# Shaping a minibinder against a bacterial orphan protein

Our target was an orphan protein from Gammaproteobacteria.

Target sequence: MKSYNTIAERIEILQSRIEAYKDEIEVLKAEPKSDNERIIFKFIETGSTGKTKDYVRGLGIKSSRDSLYSSGDVTKLIKDGATDISPALLEIARVLASARNKNGPSC

Starting binder sequence: GHDDDDAEEELEELLDELEELLDDLGELLKRVIAKMRRRNAHADGDDDDDDDDDDDDEDEYAELVAELEEKLAEADKAMAEILEAAAALDDDDD

This is the structural model for those sequences.
């Protein structure tokens, strides 16, 4: 179902999609450059905040509240982002997180 | 009134084709993510909760990345053609 108003708006929307895919492909080819990126990449790998937090704990990384990293901390990182995470990588994680949360109807 | 402007109909068709290409990209991207999961588990940290990846996909990673890049190039080309067609249609029509 398309909500385009004009051809010009369709062009802009599709052009934005092209640019987003370009960025996503590039970050999937690259290696993570920071601990936050490693955390995000691990979530993409596992699809599980629980497994991701176990990985982070094995690295000795603490949450921003100076406590053991939790599944909620992984979710918060995906939601809030960080300056040392490539935006395209973060978007991939967000799409994956949304898909997992909506596996079944919740209403 | 469908013989007003054939160029606008062609432009709509080009846009539809581009949208299909981008939908294909989305599906391929999901497959690349699944392959990346297996590649990063080489060393040791194998996880239980993997996607359903049944086989023949294991050697596809390089082919999927190449296919993604190819489809992205096709999308760039299609967009460039769309922009040229839109510019050629630019008369006083709003």
């Amino acid at each position: 179902m398309k909500s385009y108003n004009t051809i010009a708006e369709r062009i802009e929307i599709l052009q934005s999609r092209i640019e987003a895919y370009k960025d996503e492909i590039e970050v999937l080819k690259a290696e993570p450059k920071s601990d936050n990126e490693r955390i995000i990449f691990k979530f993409i790998e596992t699809g599980s905040t629980g497994k991701t937090k176990d990985y982070v704990r094995g690295l000795g990384i603490k949450s921003s509240r100076d406590s053991l990293y939790s599944s909620g901390d992984v979710t918060k990182l995906i939601k809030d982002g960080a300056t040392d995470i490539s935006p395209a990588l973060l978007e991939i994680a967000r799409v994956l997180a949304s898909a997992r949360n909506k596996n079944g109807p919740s209403c | 009134g469908h013989d007003d402007d054939d160029a606008e109909e062609e432009l709509e068709e080009l846009l539809d084709e581009l949208e299909e290409l981008l939908d294909d990209l989305g599906e391929l991207l999901k497959r690349v993510i699944a392959k990346m999961r297996r590649r990063n588990a080489h060393a040791d940290g194998d996880d239980d909760d993997d996607d359903d990846d049944d086989d023949d996909d294991e050697d596809e990673y390089a082919e999927l990345v190449a296919e993604l890049e190819e489809k992205l190039a096709e999308a760039d080309k299609a967009m460039a053609e769309i922009l040229e067609a839109a510019a050629a249609l630019d008369d006083d029509d709003d």

Every structure and every verdict on binding here came from prediction, not measurement.

## Along the binder's first helix

We began with L22F, M36L and R39F, and predicted affinity went down. In the binder's first helix, Leu22 had nestled among target Leu14, Arg17, Ile18 and Tyr21, and Met36 against target Leu28, Phe41 and Ile44, while binder Arg39 had no lasting partner. The variant could not be placed reliably, so crowding by the ring at 22 was only a guess. The starting design remained our template, the best so far and the basis for the next variant.

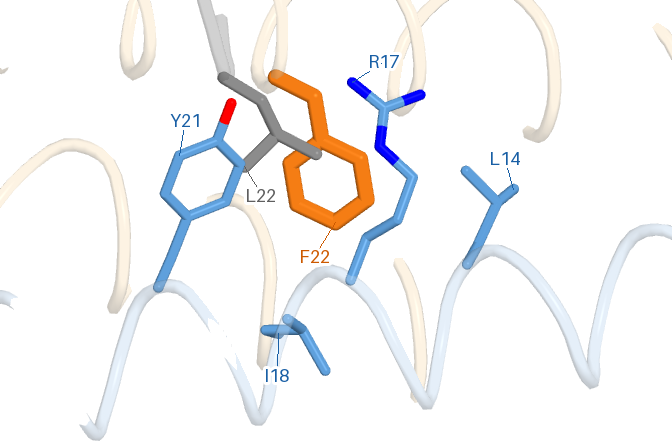
L22F beside target Leu14, Arg17, Ile18 and Tyr21, with the old side chain gray, the new one orange and target residues blue. In every panel, a dashed line is a polar contact in that particular model; the discussion ignores those that don't recur across predictions.

Against the template, R37Q was predicted to make a better binder. Like the arginine, the glutamine lay against target Glu45, but it added a hydrogen bond to the backbone of target Ile44, and binder Met36 now met target Glu45 too. The shorter, neutral amide probably suited that backbone. This variant became the template.

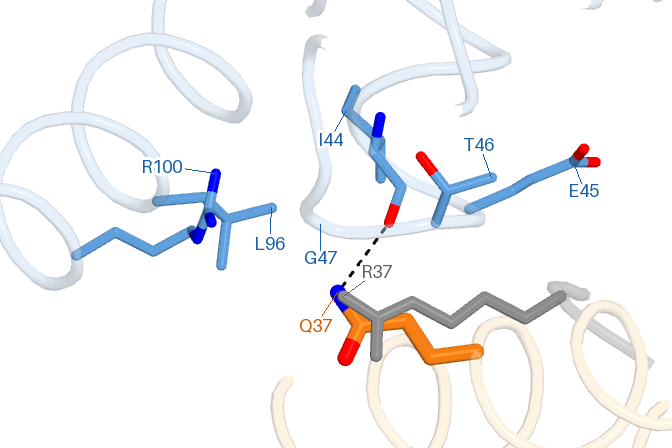
R37Q with target Ile44, Glu45 and Thr46.

L11V with L25M came out of the prediction as probably indistinguishable from the template. Binder position 11 still touched target Ile7, and 25 still touched target Tyr21, which gained a hydrogen bond with the backbone of binder Gly26. One greasy side chain apparently stood in for another, and neither substitution was kept.

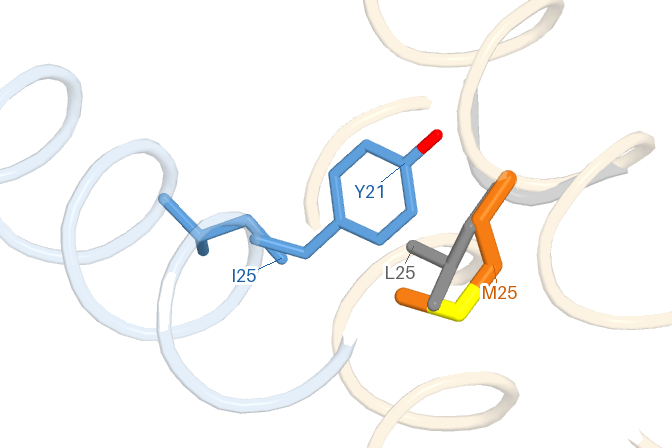
L25M with target Tyr21 and Ile25.

With L15E, predicted affinity stayed flat, and the template stood. The leucine had covered target Ile7, Arg10, Ile11 and Leu14. Glutamate let go of the isoleucines but formed a salt bridge with that arginine, so the charge pair may have repaid the lost hydrophobic contact.

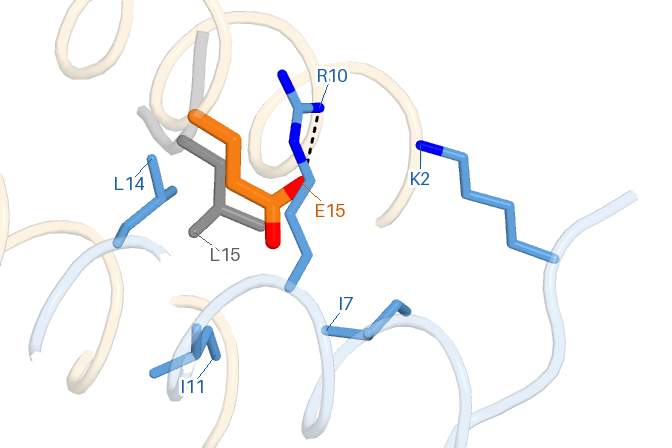
L15E with target Ile7, Arg10, Ile11 and Leu14.

## Across both binder helices

L72S was predicted to leave binding unchanged, and was not adopted here. In the binder's second helix, Leu72 had leaned on target Lys22, whereas serine only grazed target Lys22 and Ile25. That suggested the leucine had contributed little.

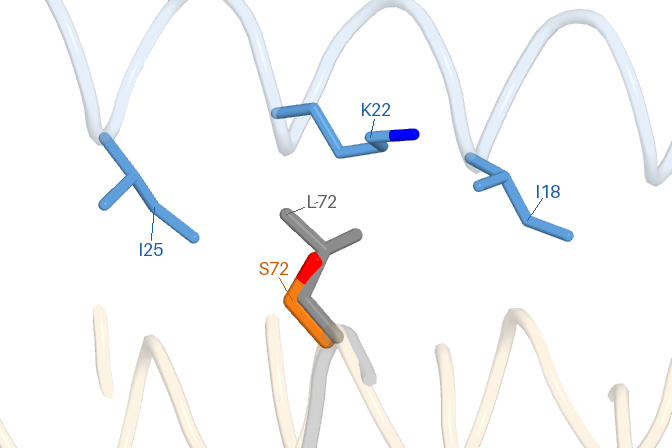
L72S with target Ile18, Lys22 and Ile25.

E19D with E69L was modelled as probably level with the template, which stayed. At binder position 19, aspartate left target Leu14 but bridged to target Arg17 as well as Arg10. Leucine at 69 gave up the salt bridge to target Lys29, and binder Val65 lost that lysine too. Gain and loss may have cancelled.

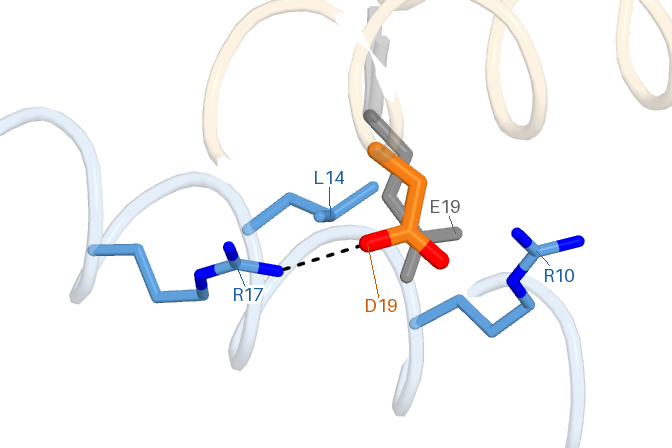
E19D with target Arg10, Leu14 and Arg17.

For M36F with I82N, predicted affinity fell, and both were dropped. The ring at binder position 36 added target Phe41 and Ile44 to its Glu45 contact, yet binder Gln37 lost its hydrogen bond. At 82, polar asparagine abandoned the isoleucine's hold on target Ile11. Either loss could have been responsible.

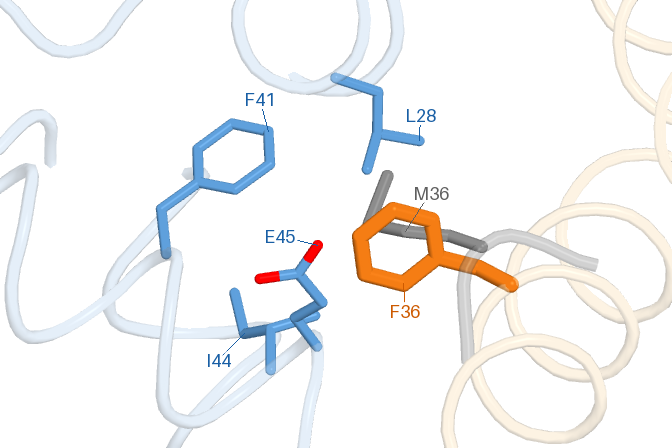
M36F with target Leu28, Phe41, Ile44 and Glu45.

Against the template, E12W, L15Y and L72W were predicted to make a far poorer binder. Binder Glu12 had rested on target Ile7, binder Leu15 in the patch around target Ile11, and binder Leu72 on target Lys22. Perhaps the aromatics were too bulky to fit between the helices, but this discarded variant gave no trustworthy structure to check.

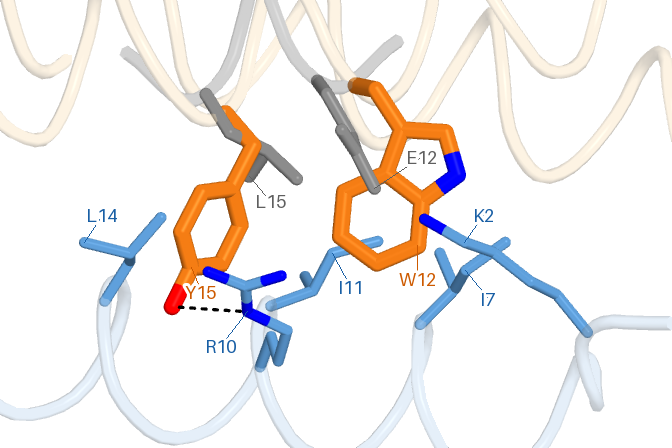
L15Y and E12W with target Ile7, Arg10, Ile11 and Leu14.

Q37K with N40F was flagged in prediction as probably looser than the template, and was set aside. Both binder positions left target Glu45. The lysine lost the backbone hydrogen bond and met target Ala99, while the phenylalanine reached target Phe43, Ile44, Gly47, Leu96 and Arg100. Binder Arg39 now bonded to the backbone of target Glu45. The pose had shifted, and its new contacts apparently did not repay the old.

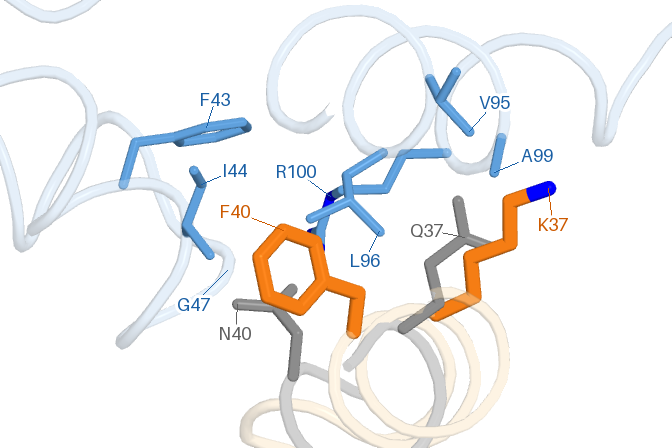
N40F and Q37K near target Phe43, Ile44, Leu96 and Ala99, with the old binder laid onto the new pose.

## The target's helical face, from Ile11 to Lys29

With L72R and D76N, predicted affinity held steady, so neither was kept. Arginine at binder position 72 stayed against target Lys22, reached Ile25 and paired with Glu26. Neutralizing binder Asp76 removed its bridge to target Lys22, plausibly an even trade.

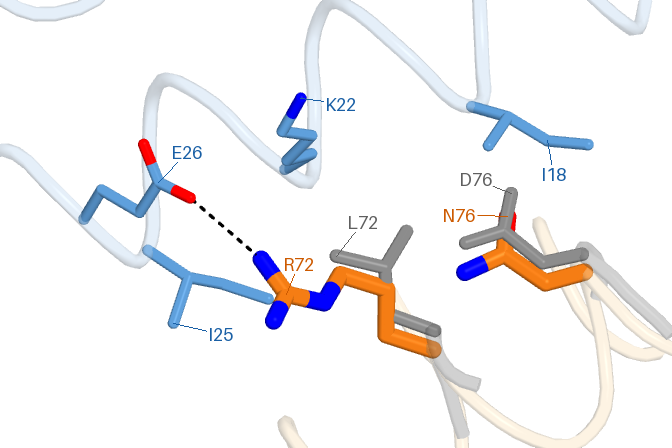
L72R and D76N with target Ile18, Lys22, Ile25 and Glu26.

L25V with V65M was predicted to yield a better binder, and this became the template. Binder position 25 still met target Tyr21, and 65 still met target Lys29, while binder Leu72 newly reached the tyrosine. A smaller side chain on one helix and a longer one on the other may have improved the seating, though neither could be credited alone.

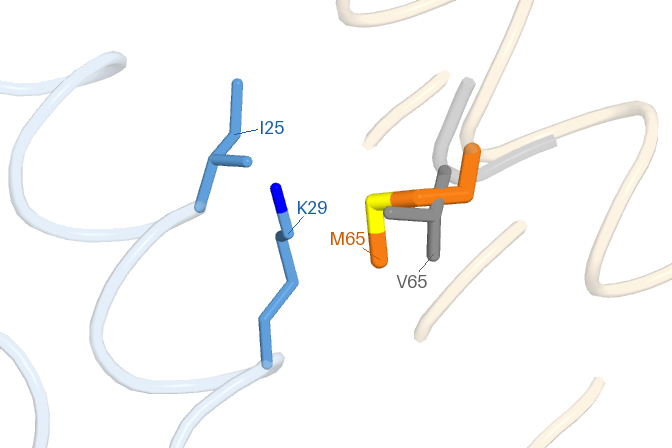
V65M with target Ile25 and Lys29.

A86N was computed to be probably no different from the template, and was left behind. Binder Ala86 had scarcely reached target Ile11, and asparagine closed the gap. A polar amide presumably earned little against a hydrocarbon side chain.

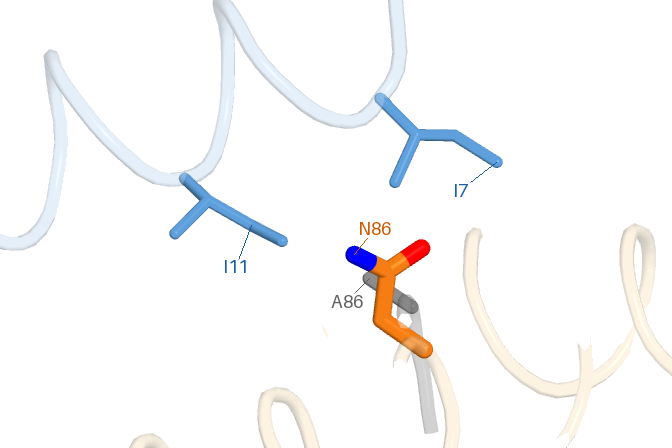
A86N with target Ile7 and Ile11.

For G1S, N40S, D54A and D76E together, predicted affinity went up, and all four entered the template. The longer glutamate at binder position 76 kept the salt bridge to target Lys22 and also lay along that lysine. Serine at 40 preserved the contact with target Glu45, while binder positions 1 and 54 had no regular partner before or after. The glutamate offered the most visible explanation, but it was never tried alone.

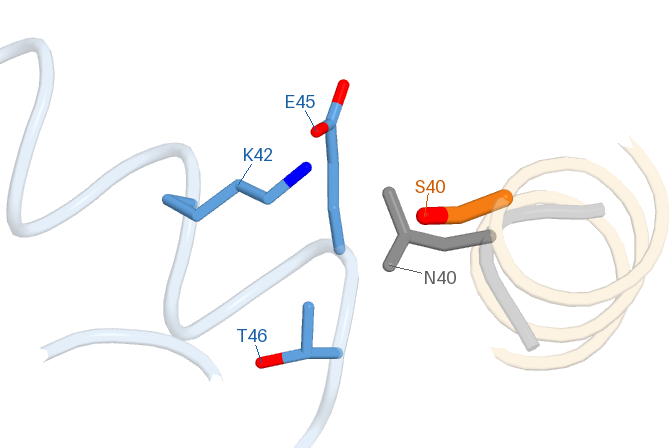
N40S with target Lys42, Glu45 and Thr46.

## Target Arg10 and the hydrophobic stripe

Against the template, D16E, E19Q and I82H were predicted to leave a poorer binder. Binder positions 16 and 19 both lost their salt bridges to target Arg10, even though 16 remained acidic, and histidine at 82 lost hold of target Ile11. Charge pairing, hydrophobic contact or both may have mattered, and none of these substitutions was kept.

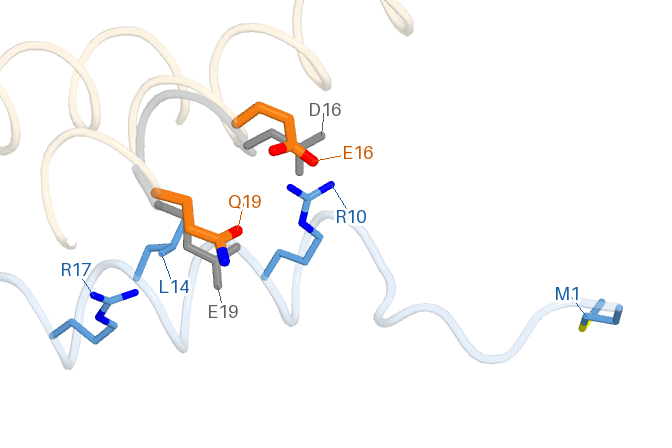
E19Q and D16E with target Arg10, Leu14 and Arg17.

Q37I, L72M and I82M were modelled as probably far looser than the template, which stood. Isoleucine at binder position 37, lacking an amide, lost the bond to target Ile44 and met target Val95 instead. Methionine at 72 spread onto target Ile18 and Ile25, and methionine at 82 kept target Ile11. However, binder Met79 lost that same isoleucine and binder Ser40 lost target Glu45, suggesting a disturbance at both ends.

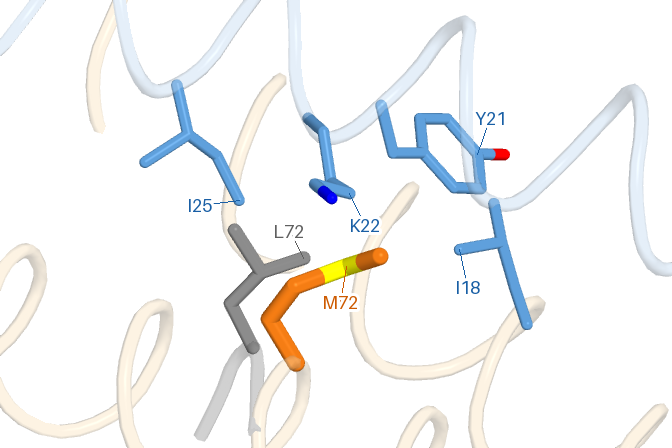
L72M with target Ile18, Tyr21, Lys22 and Ile25.

With K35A, L72S and D93N, predicted affinity rose, giving us a new template. Binder positions 35 and 93 made no persistent contact in either form, and serine at 72 gave up target Tyr21 and Lys22, merely brushing Ile25. The contacts did not explain this gain, and L72S alone had been neutral on an earlier template.

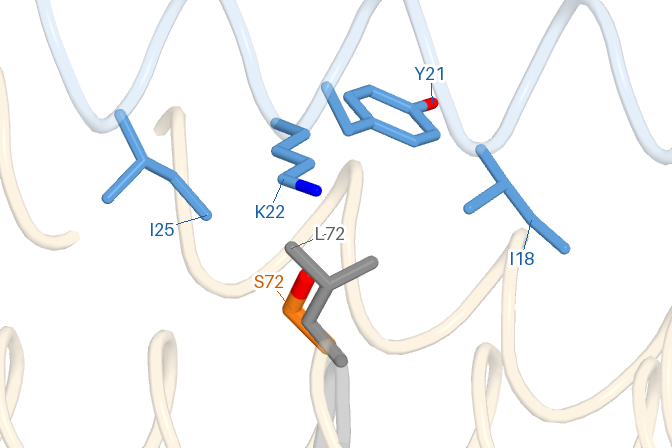
L72S with target Ile18, Tyr21, Lys22 and Ile25.

E8L with L68A was predicted to leave the binder about as good as before, and neither was retained. Leucine gave binder position 8 a new contact with target Ile7. Alanine at 68 nearly lost target Ile25, but binder Leu29 and Glu69 moved against it, and binder Glu19 gained a bridge to target Arg17.

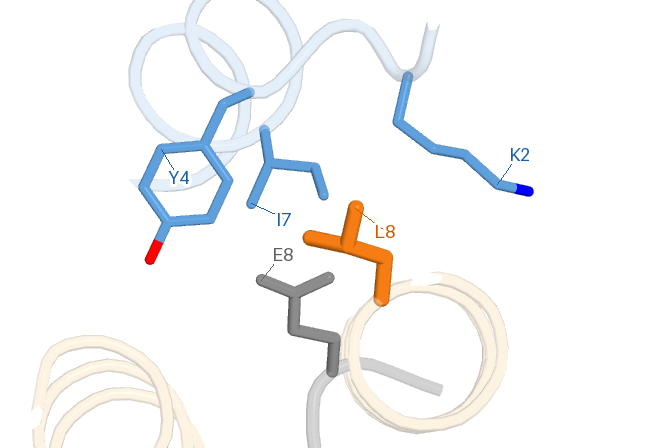
E8L with target Lys2, Tyr4 and Ile7.

D3E with L68A was flagged in prediction as probably indistinguishable from the template, which again stayed. Binder position 3 found no steady partner with either acid. The same contacts to target Ile25 and Arg17 appeared as in the previous variant, suggesting that other binder residues could cover for the missing leucine.

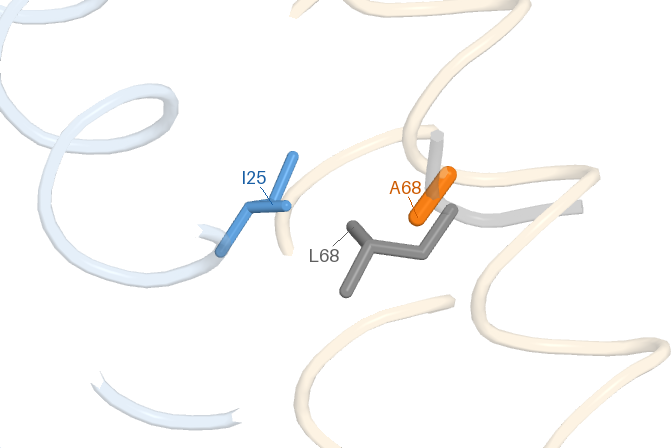
L68A with target Ile25.

For S40P, L68E and L83I, predicted affinity dropped sharply, and the variant was rejected. Proline at binder position 40 lost target Glu45 and, lacking a backbone NH, may have distorted the first helix. Glutamate at 68 kept the leucine's contact but brought a charge beside hydrophobic target Ile25. Binder position 83 still only skimmed target Ile11 and Gln15, while binder Leu15 lost target Leu14. The blame could not be divided.

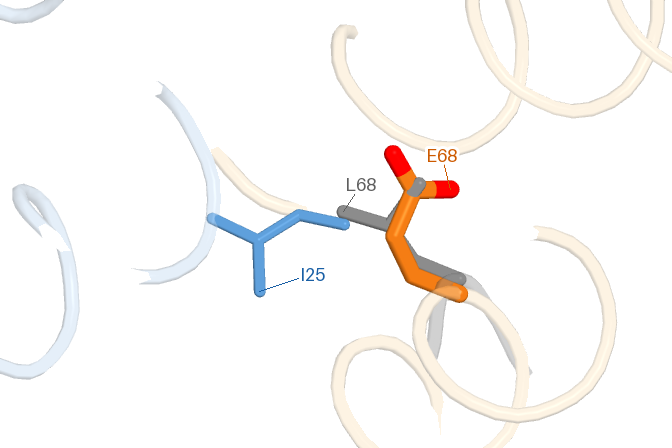
L68E with target Ile25.

## The whole interface

The best design was the template reached with K35A, L72S and D93N, which also carried R37Q, L25V, V65M, G1S, N40S, D54A and D76E. It was predicted to bind far better than the start, with a confidently modelled interface.

Final binder sequence: SHDDDDAEEELEELLDELEELLDDVGELLKRVIAAMQRRSAHADGDDDDDDDDADDDEDEYAELMAELEEKSAEAEKAMAEILEAAAALDDDND

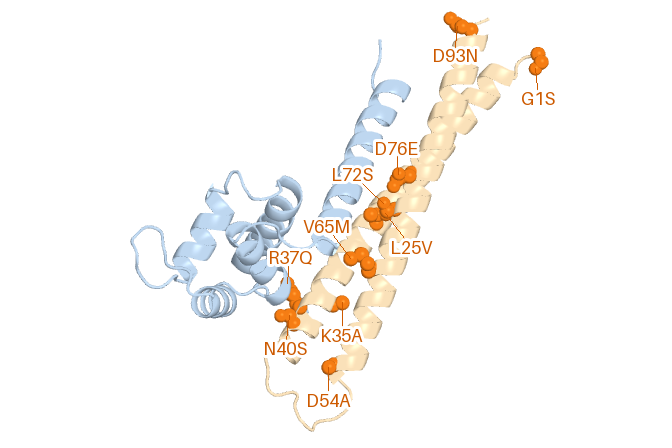
The final complex, with the target pale blue, the binder pale orange and side chains that differ from the start as orange spheres.

So what did this target want? The predictions favored a hydrophobic face along target Ile7, Ile11, Leu14, Ile18 and Tyr21, supplied by binder Leu11, Leu15, Leu18, Leu22, Val25, Leu29, Met79 and Ile82, with binder Met36 against target Leu28 and Phe41. Beside it they favored acids facing the target's positive charges: binder Asp16 and Glu19 at target Arg10, Asp23 at target Arg17, Asp44 at target Lys42, Glu76 at target Lys22, and Glu69, with Met65 alongside, at target Lys29.

The clearest single preference was glutamine at binder position 37, hydrogen bonded to the target backbone. Binder position 72 needed no large side chain, 68 tolerated alanine, and 15 tolerated glutamate. The warnings were less certain, because they came from combined substitutions. Still, the predictions favored keeping binder Gln37, Ile82 and the bridges to target Arg10, and avoiding new aromatic bulk at the interface, proline in a contacting helix, and a charge at binder position 68.